Shaping a nanobody against a DNA repair methyltransferase

A phenylalanine sits on a helix near the end of methylated-DNA--protein-cysteine methyltransferase, offering its aromatic ring to a binder. An isoleucine, a lysine and a histidine share the helix, and loops lie on either side. Our binder for this site is a nanobody. The structures and binding effects here are all a model's predictions, and none has been measured.

The target sequence: MINSTYYSSPIGEILLVSKDNNLIGAWFEGQKHFLSTINEELMENEDEILFKAKSWLSRYFSGEKPNINELDLKPEGTDFRCDVWHILCEIPYGETVTYKEIADKIAQKRGIDKMSAQAVGGAVGHNPISIIIPCHRVVGSDGSLTGYAGGLDKKIFLLKHENPEF

The starting nanobody: QVQLVESGGGLVQPGGSLRLSCAASGITLDLVWTGWYRQAPGKQRELVARSFGDGYTQYADSVKGRFTISRDNDKSTVYLQMNSLKPEDTAVYYCNILYVNRETLKAEDSWGQGTQVTVSS

A model of the two together, with the target as the first chain:
Amino acid sequence: MINSTYYSSPIGEILLVSKDNNLIGAWFEGQKHFLSTINEELMENEDEILFKAKSWLSRYFSGEKPNINELDLKPEGTDFRCDVWHILCEIPYGETVTYKEIADKIAQKRGIDKMSAQAVGGAVGHNPISIIIPCHRVVGSDGSLTGYAGGLDKKIFLLKHENPEF
Amino acid sequence: QVQLVESGGGLVQPGGSLRLSCAASGITLDLVWTGWYRQAPGKQRELVARSFGDGYTQYADSVKGRFTISRDNDKSTVYLQMNSLKPEDTAVYYCNILYVNRETLKAEDSWGQGTQVTVSS
């Protein structure tokens, strides 16, 4: 059973999606890769995890730093994408990392010499759970914002929101 | 180029009010951060109030309930209404806009030159 509900955020409508009481999606309306991991019909129904996700987002936008582990997340993707998303979840609130740093972590974890930062960029851009899996915290080595599935205006909102000194 | 010009500062008695204005040129205010910061002598610049889009606002705890940030998109102007002013509100007040440079893809700040607010004890 795939459930969904909309959350009205300061930077746009977010469609929240759950399966078996796990959060599997959070997409800004109109973003790239909208619903890309969903192959079944959505029911407009707010289950327990969707209620918790709305509360988490309200606390986030109010300036609190809710913990990701409050929510049961089950993003669907390839092993590579899931590895990248797991690393994203380790980026602290208000901090940033580079695509190269993530690529280096993946290479070390897999015991290989080098991982493509471009491949990491693709995985970051396909993050199915916006904000909660914090892909907005990834920047280029030169400090450029590079891209964001919801648009750079949303990325700059999130970064400045988390760090007033950004 | 983005340019910001503040106005409306001055000398006021405790309990008084002032309205600051920040005229922006070279940018529209739709999807950018706008904000007011202040710097008292010998102190670091601190956030007073900020907004994004049509109504998302945040305030420093020290000014909540007394100050209101607002804007007029047609005039590209940001406002700070300051009521119930206290001596500790004395500072130079700066307008700030944070936007994305479309050529570099980097976040960029524009700052005004500041307007002095003095609350006499």

Numbering runs sequentially along each chain, with no antibody scheme. The target's helix residues are Ile156, Phe157, Lys160 and His161. Each design mutates the parent sequence, meaning the best one so far.

Is W33V+A107T worth pursuing? No, it is predicted to bind far worse, and the model cannot place it reliably. In the parent, CDR1's Trp33 lies against the target's Phe157, Lys160 and His161 and hydrogen bonds to the Ile156 backbone, while CDR3's Ala107 touches Ile156 and Phe166. Valine probably cannot cover tryptophan's footprint, though threonine may contribute to the loss.

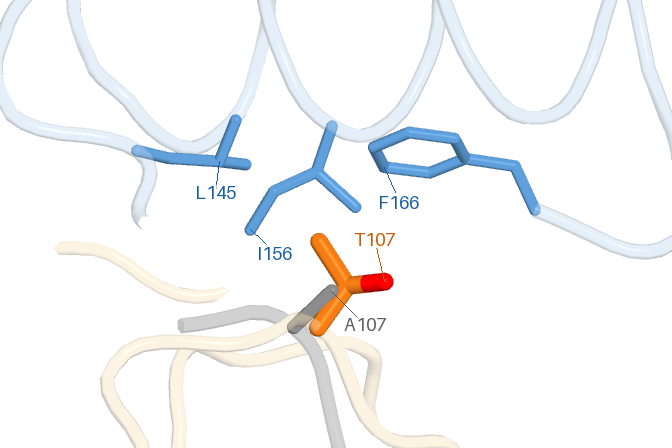
A107T beside Leu145, Ile156 and Phe166, with the old side chain gray, the new one orange and target residues blue. Only one of the repeated predictions is pictured each time, with dashes for its possible hydrogen bonds; the description keeps to bonds found in a majority of the models.

How does F52I+L105V alter the interaction? It is greatly diminished in the prediction, with no dependable pose. CDR2's Phe52 normally rests on the target's Ile11 and Phe157, and CDR3's Leu105 pairs backbones with the target's Leu145. Both replacements stay hydrophobic, so shape may matter here as well as greasiness.

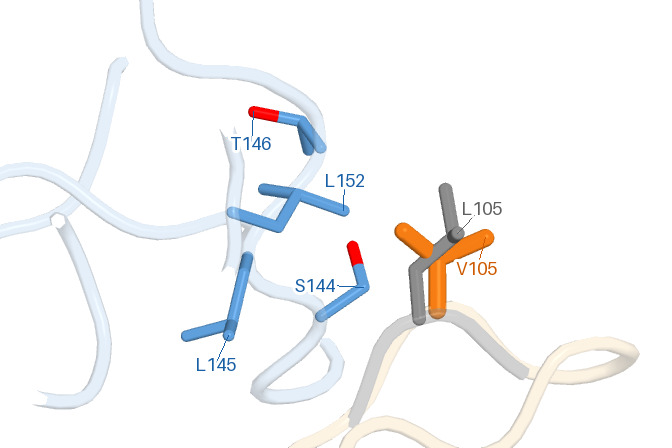
L105V near the target's Ser144, Leu145 and Thr146.

What's the binding outcome of Y56G+V100F? A large predicted reduction, leaving the pose uncertain. Glycine removes CDR2's Tyr56, which packs against the target's Pro10 and Phe157 and hydrogen bonds to His161 and the Phe61 backbone. Phenylalanine may also crowd the spot where CDR3's Val100 meets the target's Leu152 and Ile156.

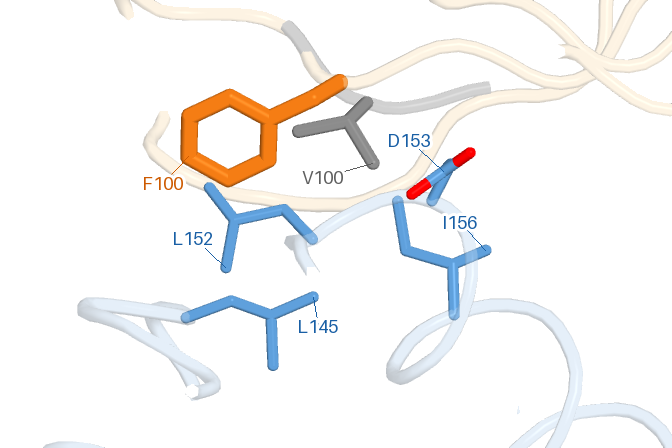
V100F beside the target's Leu152 and Ile156.

Is T104L worth pursuing? Not for binding, which is predicted to stay about the same, so the parent stays. Either side chain at this CDR3 position only grazes the target's Ser144. Elsewhere, the binder's Val100 picks up the target's Leu145, while its Leu98 and Ala107 lose touch with Ile156.

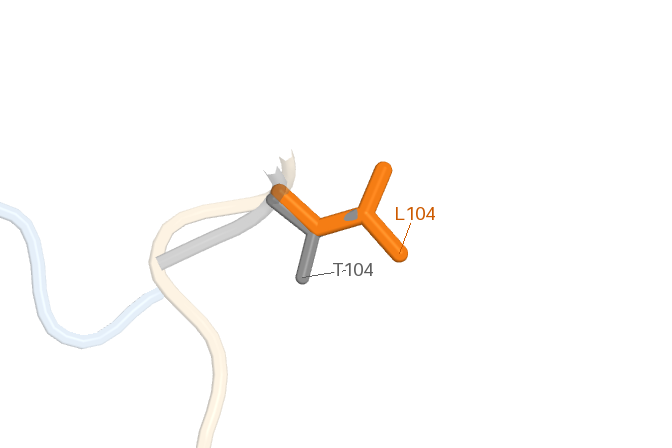
T104L, with no target residue close enough to draw.

How does Y56D+L98V change the interaction? The model expects it to be much weaker and settles on no convincing pose. Aspartate swaps the binder's Tyr56 ring for a short, charged group, an unlikely partner for the target's Pro10 and Phe157. Valine shortens CDR3's Leu98, which reaches the target's Ile156 and Lys160. Either could be costly.

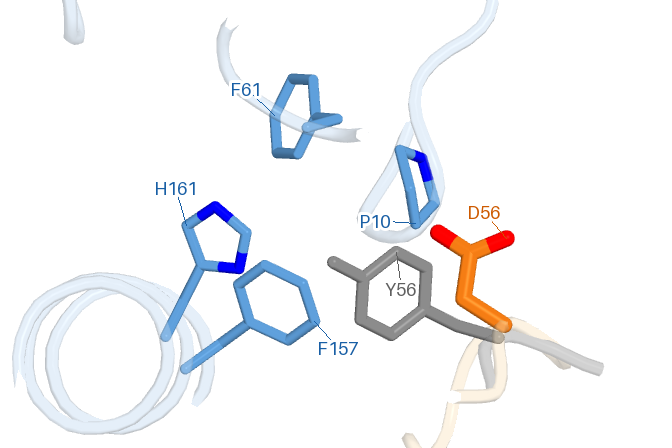
Y56D laid onto the parent's pose, near the target's Pro10, Phe61, Phe157 and His161.

What's the outcome of G55S+V100L? A predicted improvement, and this becomes the parent sequence. CDR2's position 55 has no lasting target contact before or after. Leu100 keeps valine's partners, the target's Leu152 and Ile156, and may fill the space between them better, though serine could also help indirectly. The binder's Trp33 trades its hydrogen bond to Ile156 for packing.

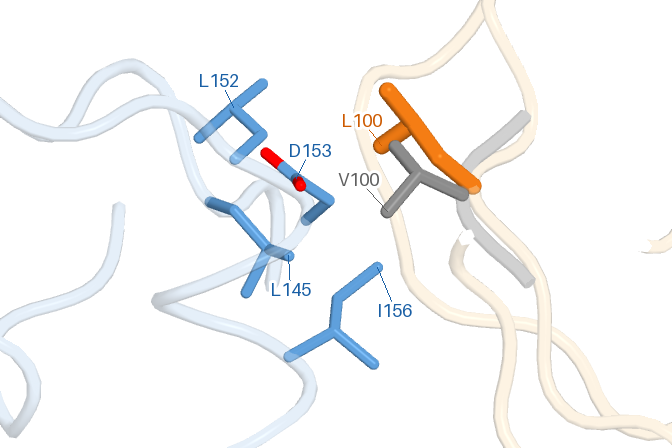
V100L beside the target's Leu152 and Ile156.

Is L100D+L105T worth pursuing? No, predicted binding falls sharply and no trustworthy pose emerges. Aspartate brings a charge to the hydrophobic patch formed by the target's Leu152 and Ile156, which is probably unfavorable. Threonine, branched near the backbone, might also disturb the binder's pairing with the target's Leu145.

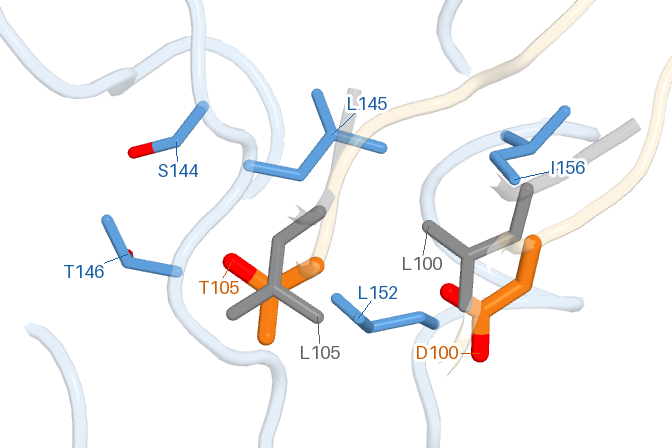
L105T and L100D near the target's Leu145, Leu152 and Ile156.

How does K106Q+A107T alter the interaction? It is diminished in the model, so the parent stays. In CDR3, Gln106 keeps lysine's hydrogen bond to the target's Asp142 backbone but stops packing against Asp142 and Gly143. Thr107 adds the target's Leu145 to alanine's contacts. Since threonine permits a pose here, W33V looks the likelier cause of the first design's collapse.

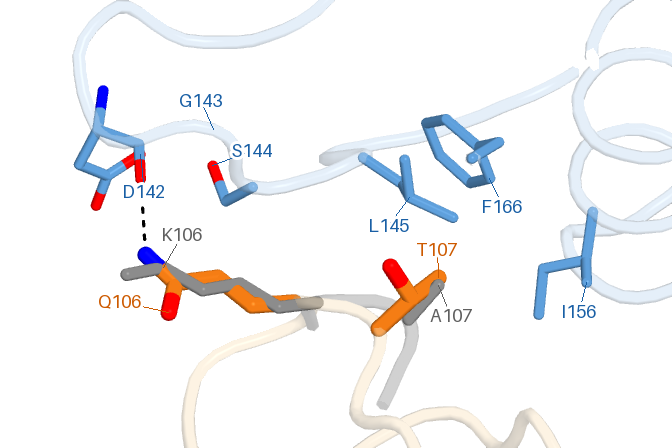
K106Q and A107T near the target's Asp142, Ser144, Ile156 and Phe166.

What's the outcome of K106H? No meaningful shift in predicted binding, and it is not kept. Histidine retains the hydrogen bond to the target's Asp142 backbone and adds another to the Ser144 backbone, but gives up packing on Asp142. The trade may simply balance out.

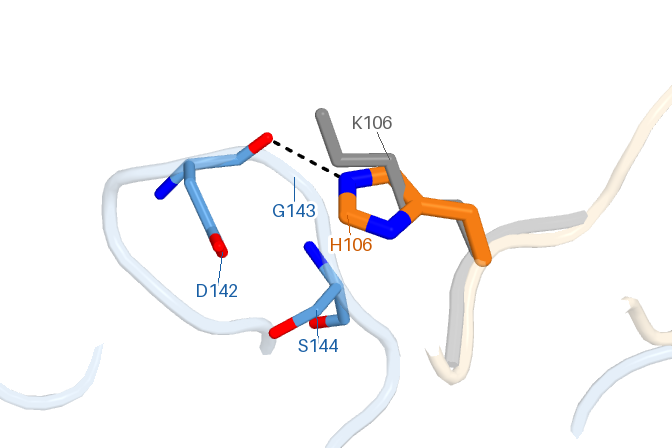
K106H beside the target's Asp142, Gly143 and Ser144.

Is F52I+L100S worth pursuing? No, it is expected to bind far worse, with its placement unresolved. The binder loses its ring against the target's Ile11 and Phe157, and small, polar serine is unlikely to cover Leu152 and Ile156 as leucine does. F52I has again come with a partner mutation, so its own cost is unknown.

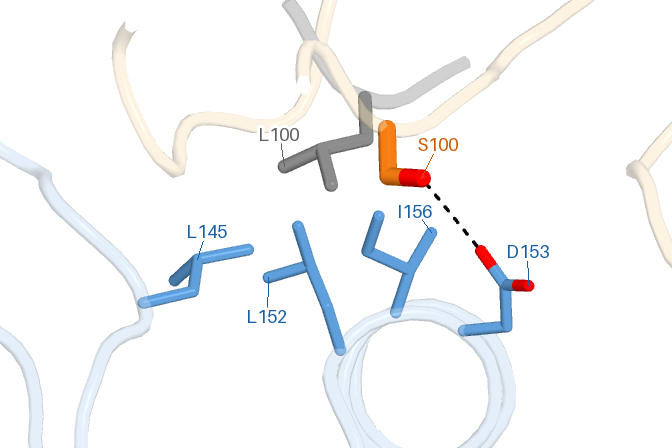
L100S near the target's Leu152 and Ile156.

How does Y99H change the interaction? It is enhanced in the prediction, and the mutation joins the parent sequence. Both tyrosine and histidine at this CDR3 position merely brush the target's Ile156, so the contacts do not explain the gain.

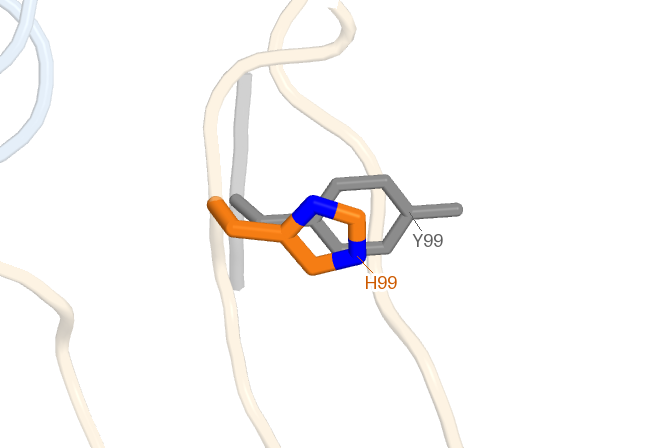
Y99H, with no target residue near enough to show.

What's the outcome of L100V+L105I? A large reduction in predicted binding. Yet Val100 still touches the target's Leu152 and Ile156 and adds Leu145, while Ile105 keeps the backbone pairing and gains a hydrogen bond involving the target's Ser144. The contacts offer no clear explanation, and more of them need not mean a better fit.

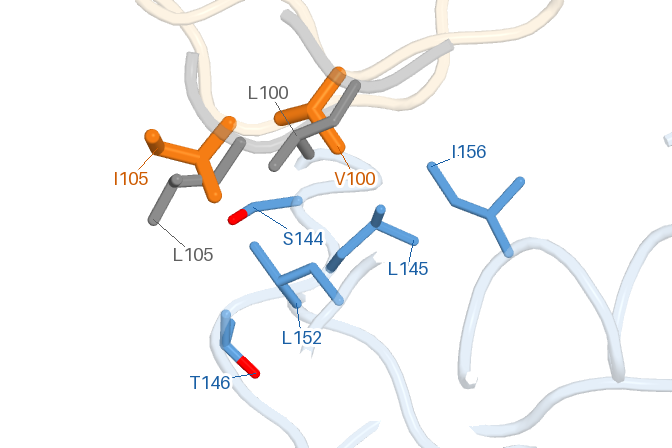
L105I and L100V near the target's Ser144, Leu145, Leu152 and Ile156.

Is Q58N+K106H worth pursuing? Yes, it is predicted to bind better, and both mutations carry forward. Shortening CDR2's Gln58 removes a glancing contact with the target's His161, and His106 again hydrogen bonds to the Asp142 and Ser144 backbones. K106H alone was neutral in an earlier parent, so the gain may come from Asn58 or from the combination.

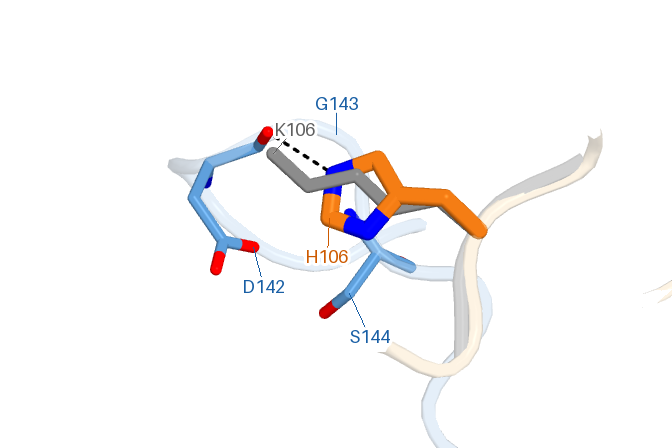
K106H against the target's Asp142, Gly143 and Ser144.

How does L100V+H106K alter the interaction? It is greatly diminished in the model. Lysine regains packing on the target's Asp142 but loses the Ser144 hydrogen bond. Valine keeps leucine's partners, while the binder's Trp33 slips off the target's Ile156. Both designs that restore valine fare badly, which suggests, without isolating it, that leucine suits position 100 better.

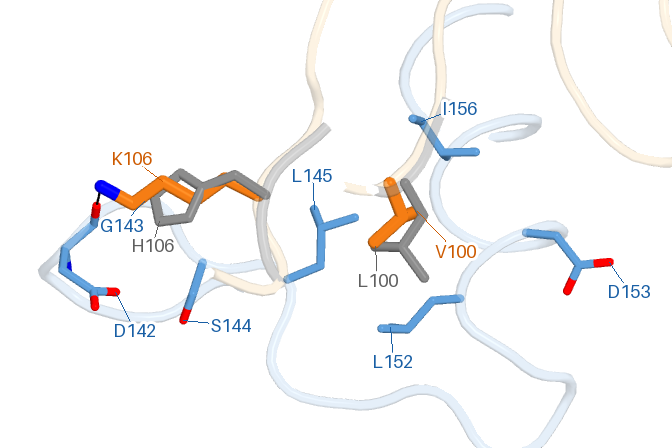
H106K and L100V near the target's Asp142, Ser144, Leu152 and Ile156.

What's the outcome of L31N+D54E? A predicted improvement, giving a new parent sequence. CDR1's Asn31 touches the target's Asp153 as leucine did, and a polar amide may be a better neighbor for that acid. CDR2's position 54 makes no consistent contact either way. The binder's Arg102 actually loses a salt bridge to Asp153, so the cause of the gain is uncertain.

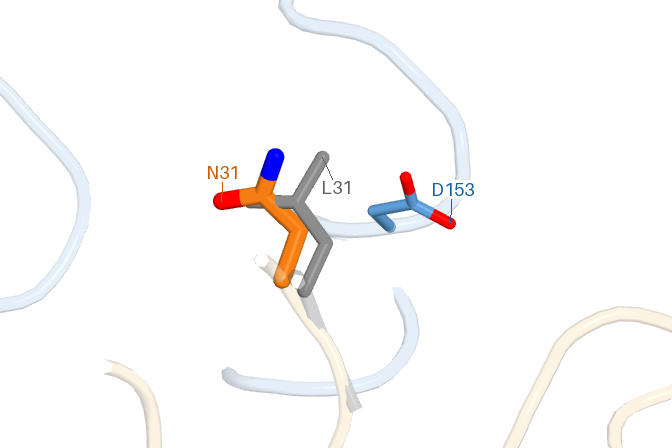
L31N beside the target's Asp153.

Is Y56I+H106Y worth pursuing? No, it is predicted to bind far worse. Ile56 still packs against the target's Pro10 and Phe157 but has no hydroxyl for the hydrogen bonds to Phe61 and His161, a plausible source of the loss. Tyr106 engages the target's Asp142 more closely but drops the Ser144 hydrogen bond, and the binder's Asn31 leaves Asp153.

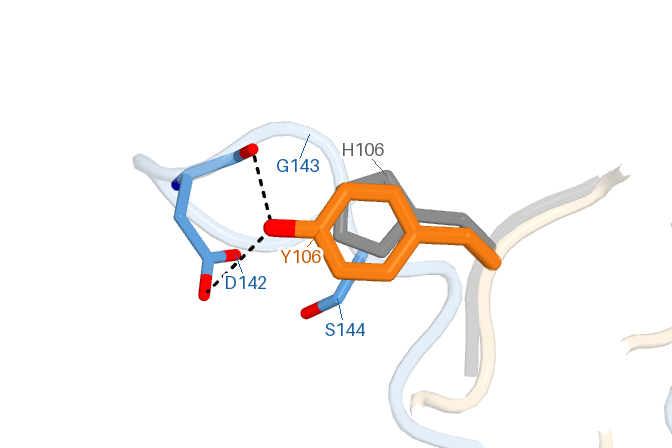
H106Y beside the target's Asp142, Gly143 and Ser144.

The best design overall carries L31N+D54E+G55S+Q58N+Y99H+V100L+K106H. It has a confidently modelled interface and is predicted to bind far better than the start.

Its sequence: QVQLVESGGGLVQPGGSLRLSCAASGITLDNVWTGWYRQAPGKQRELVARSFGESYTNYADSVKGRFTISRDNDKSTVYLQMNSLKPEDTAVYYCNILHLNRETLHAEDSWGQGTQVTVSS

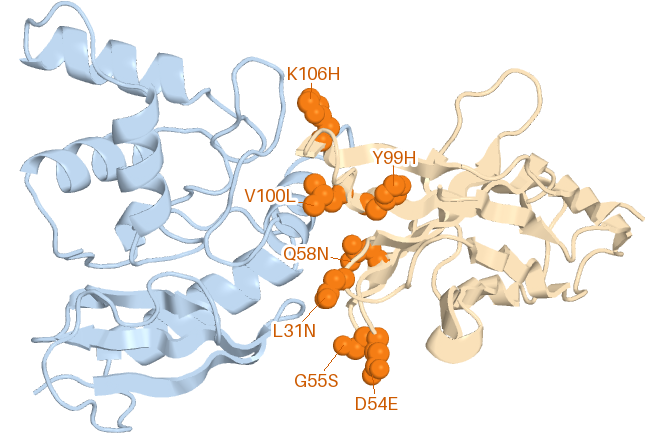
The final complex, with the target pale blue, the binder pale orange and the side chains that differ from the start as orange spheres.

The predictions favor a binder that covers the target's helix with aromatic and aliphatic side chains. The binder's Trp33, Phe52 and Tyr56 surround the target's Phe157, with tyrosine also supplying hydrogen bonds to Phe61 and His161. Its Leu98, Leu100 and small Ala107 cover Ile156 and the neighboring Leu152 and Phe166. Along the target's loop, the favored arrangement has Leu105 pairing backbones with Leu145 and His106 bonding to the Asp142 and Ser144 backbones. Polar Asn31 is accommodated beside the target's Asp153.

The predictions discourage replacing the three aromatics, shortening Leu98, putting a polar, charged or aromatic residue at position 100, or using a beta-branched residue at 105. All of those changes came in pairs, so they are warnings whose individual costs remain unknown.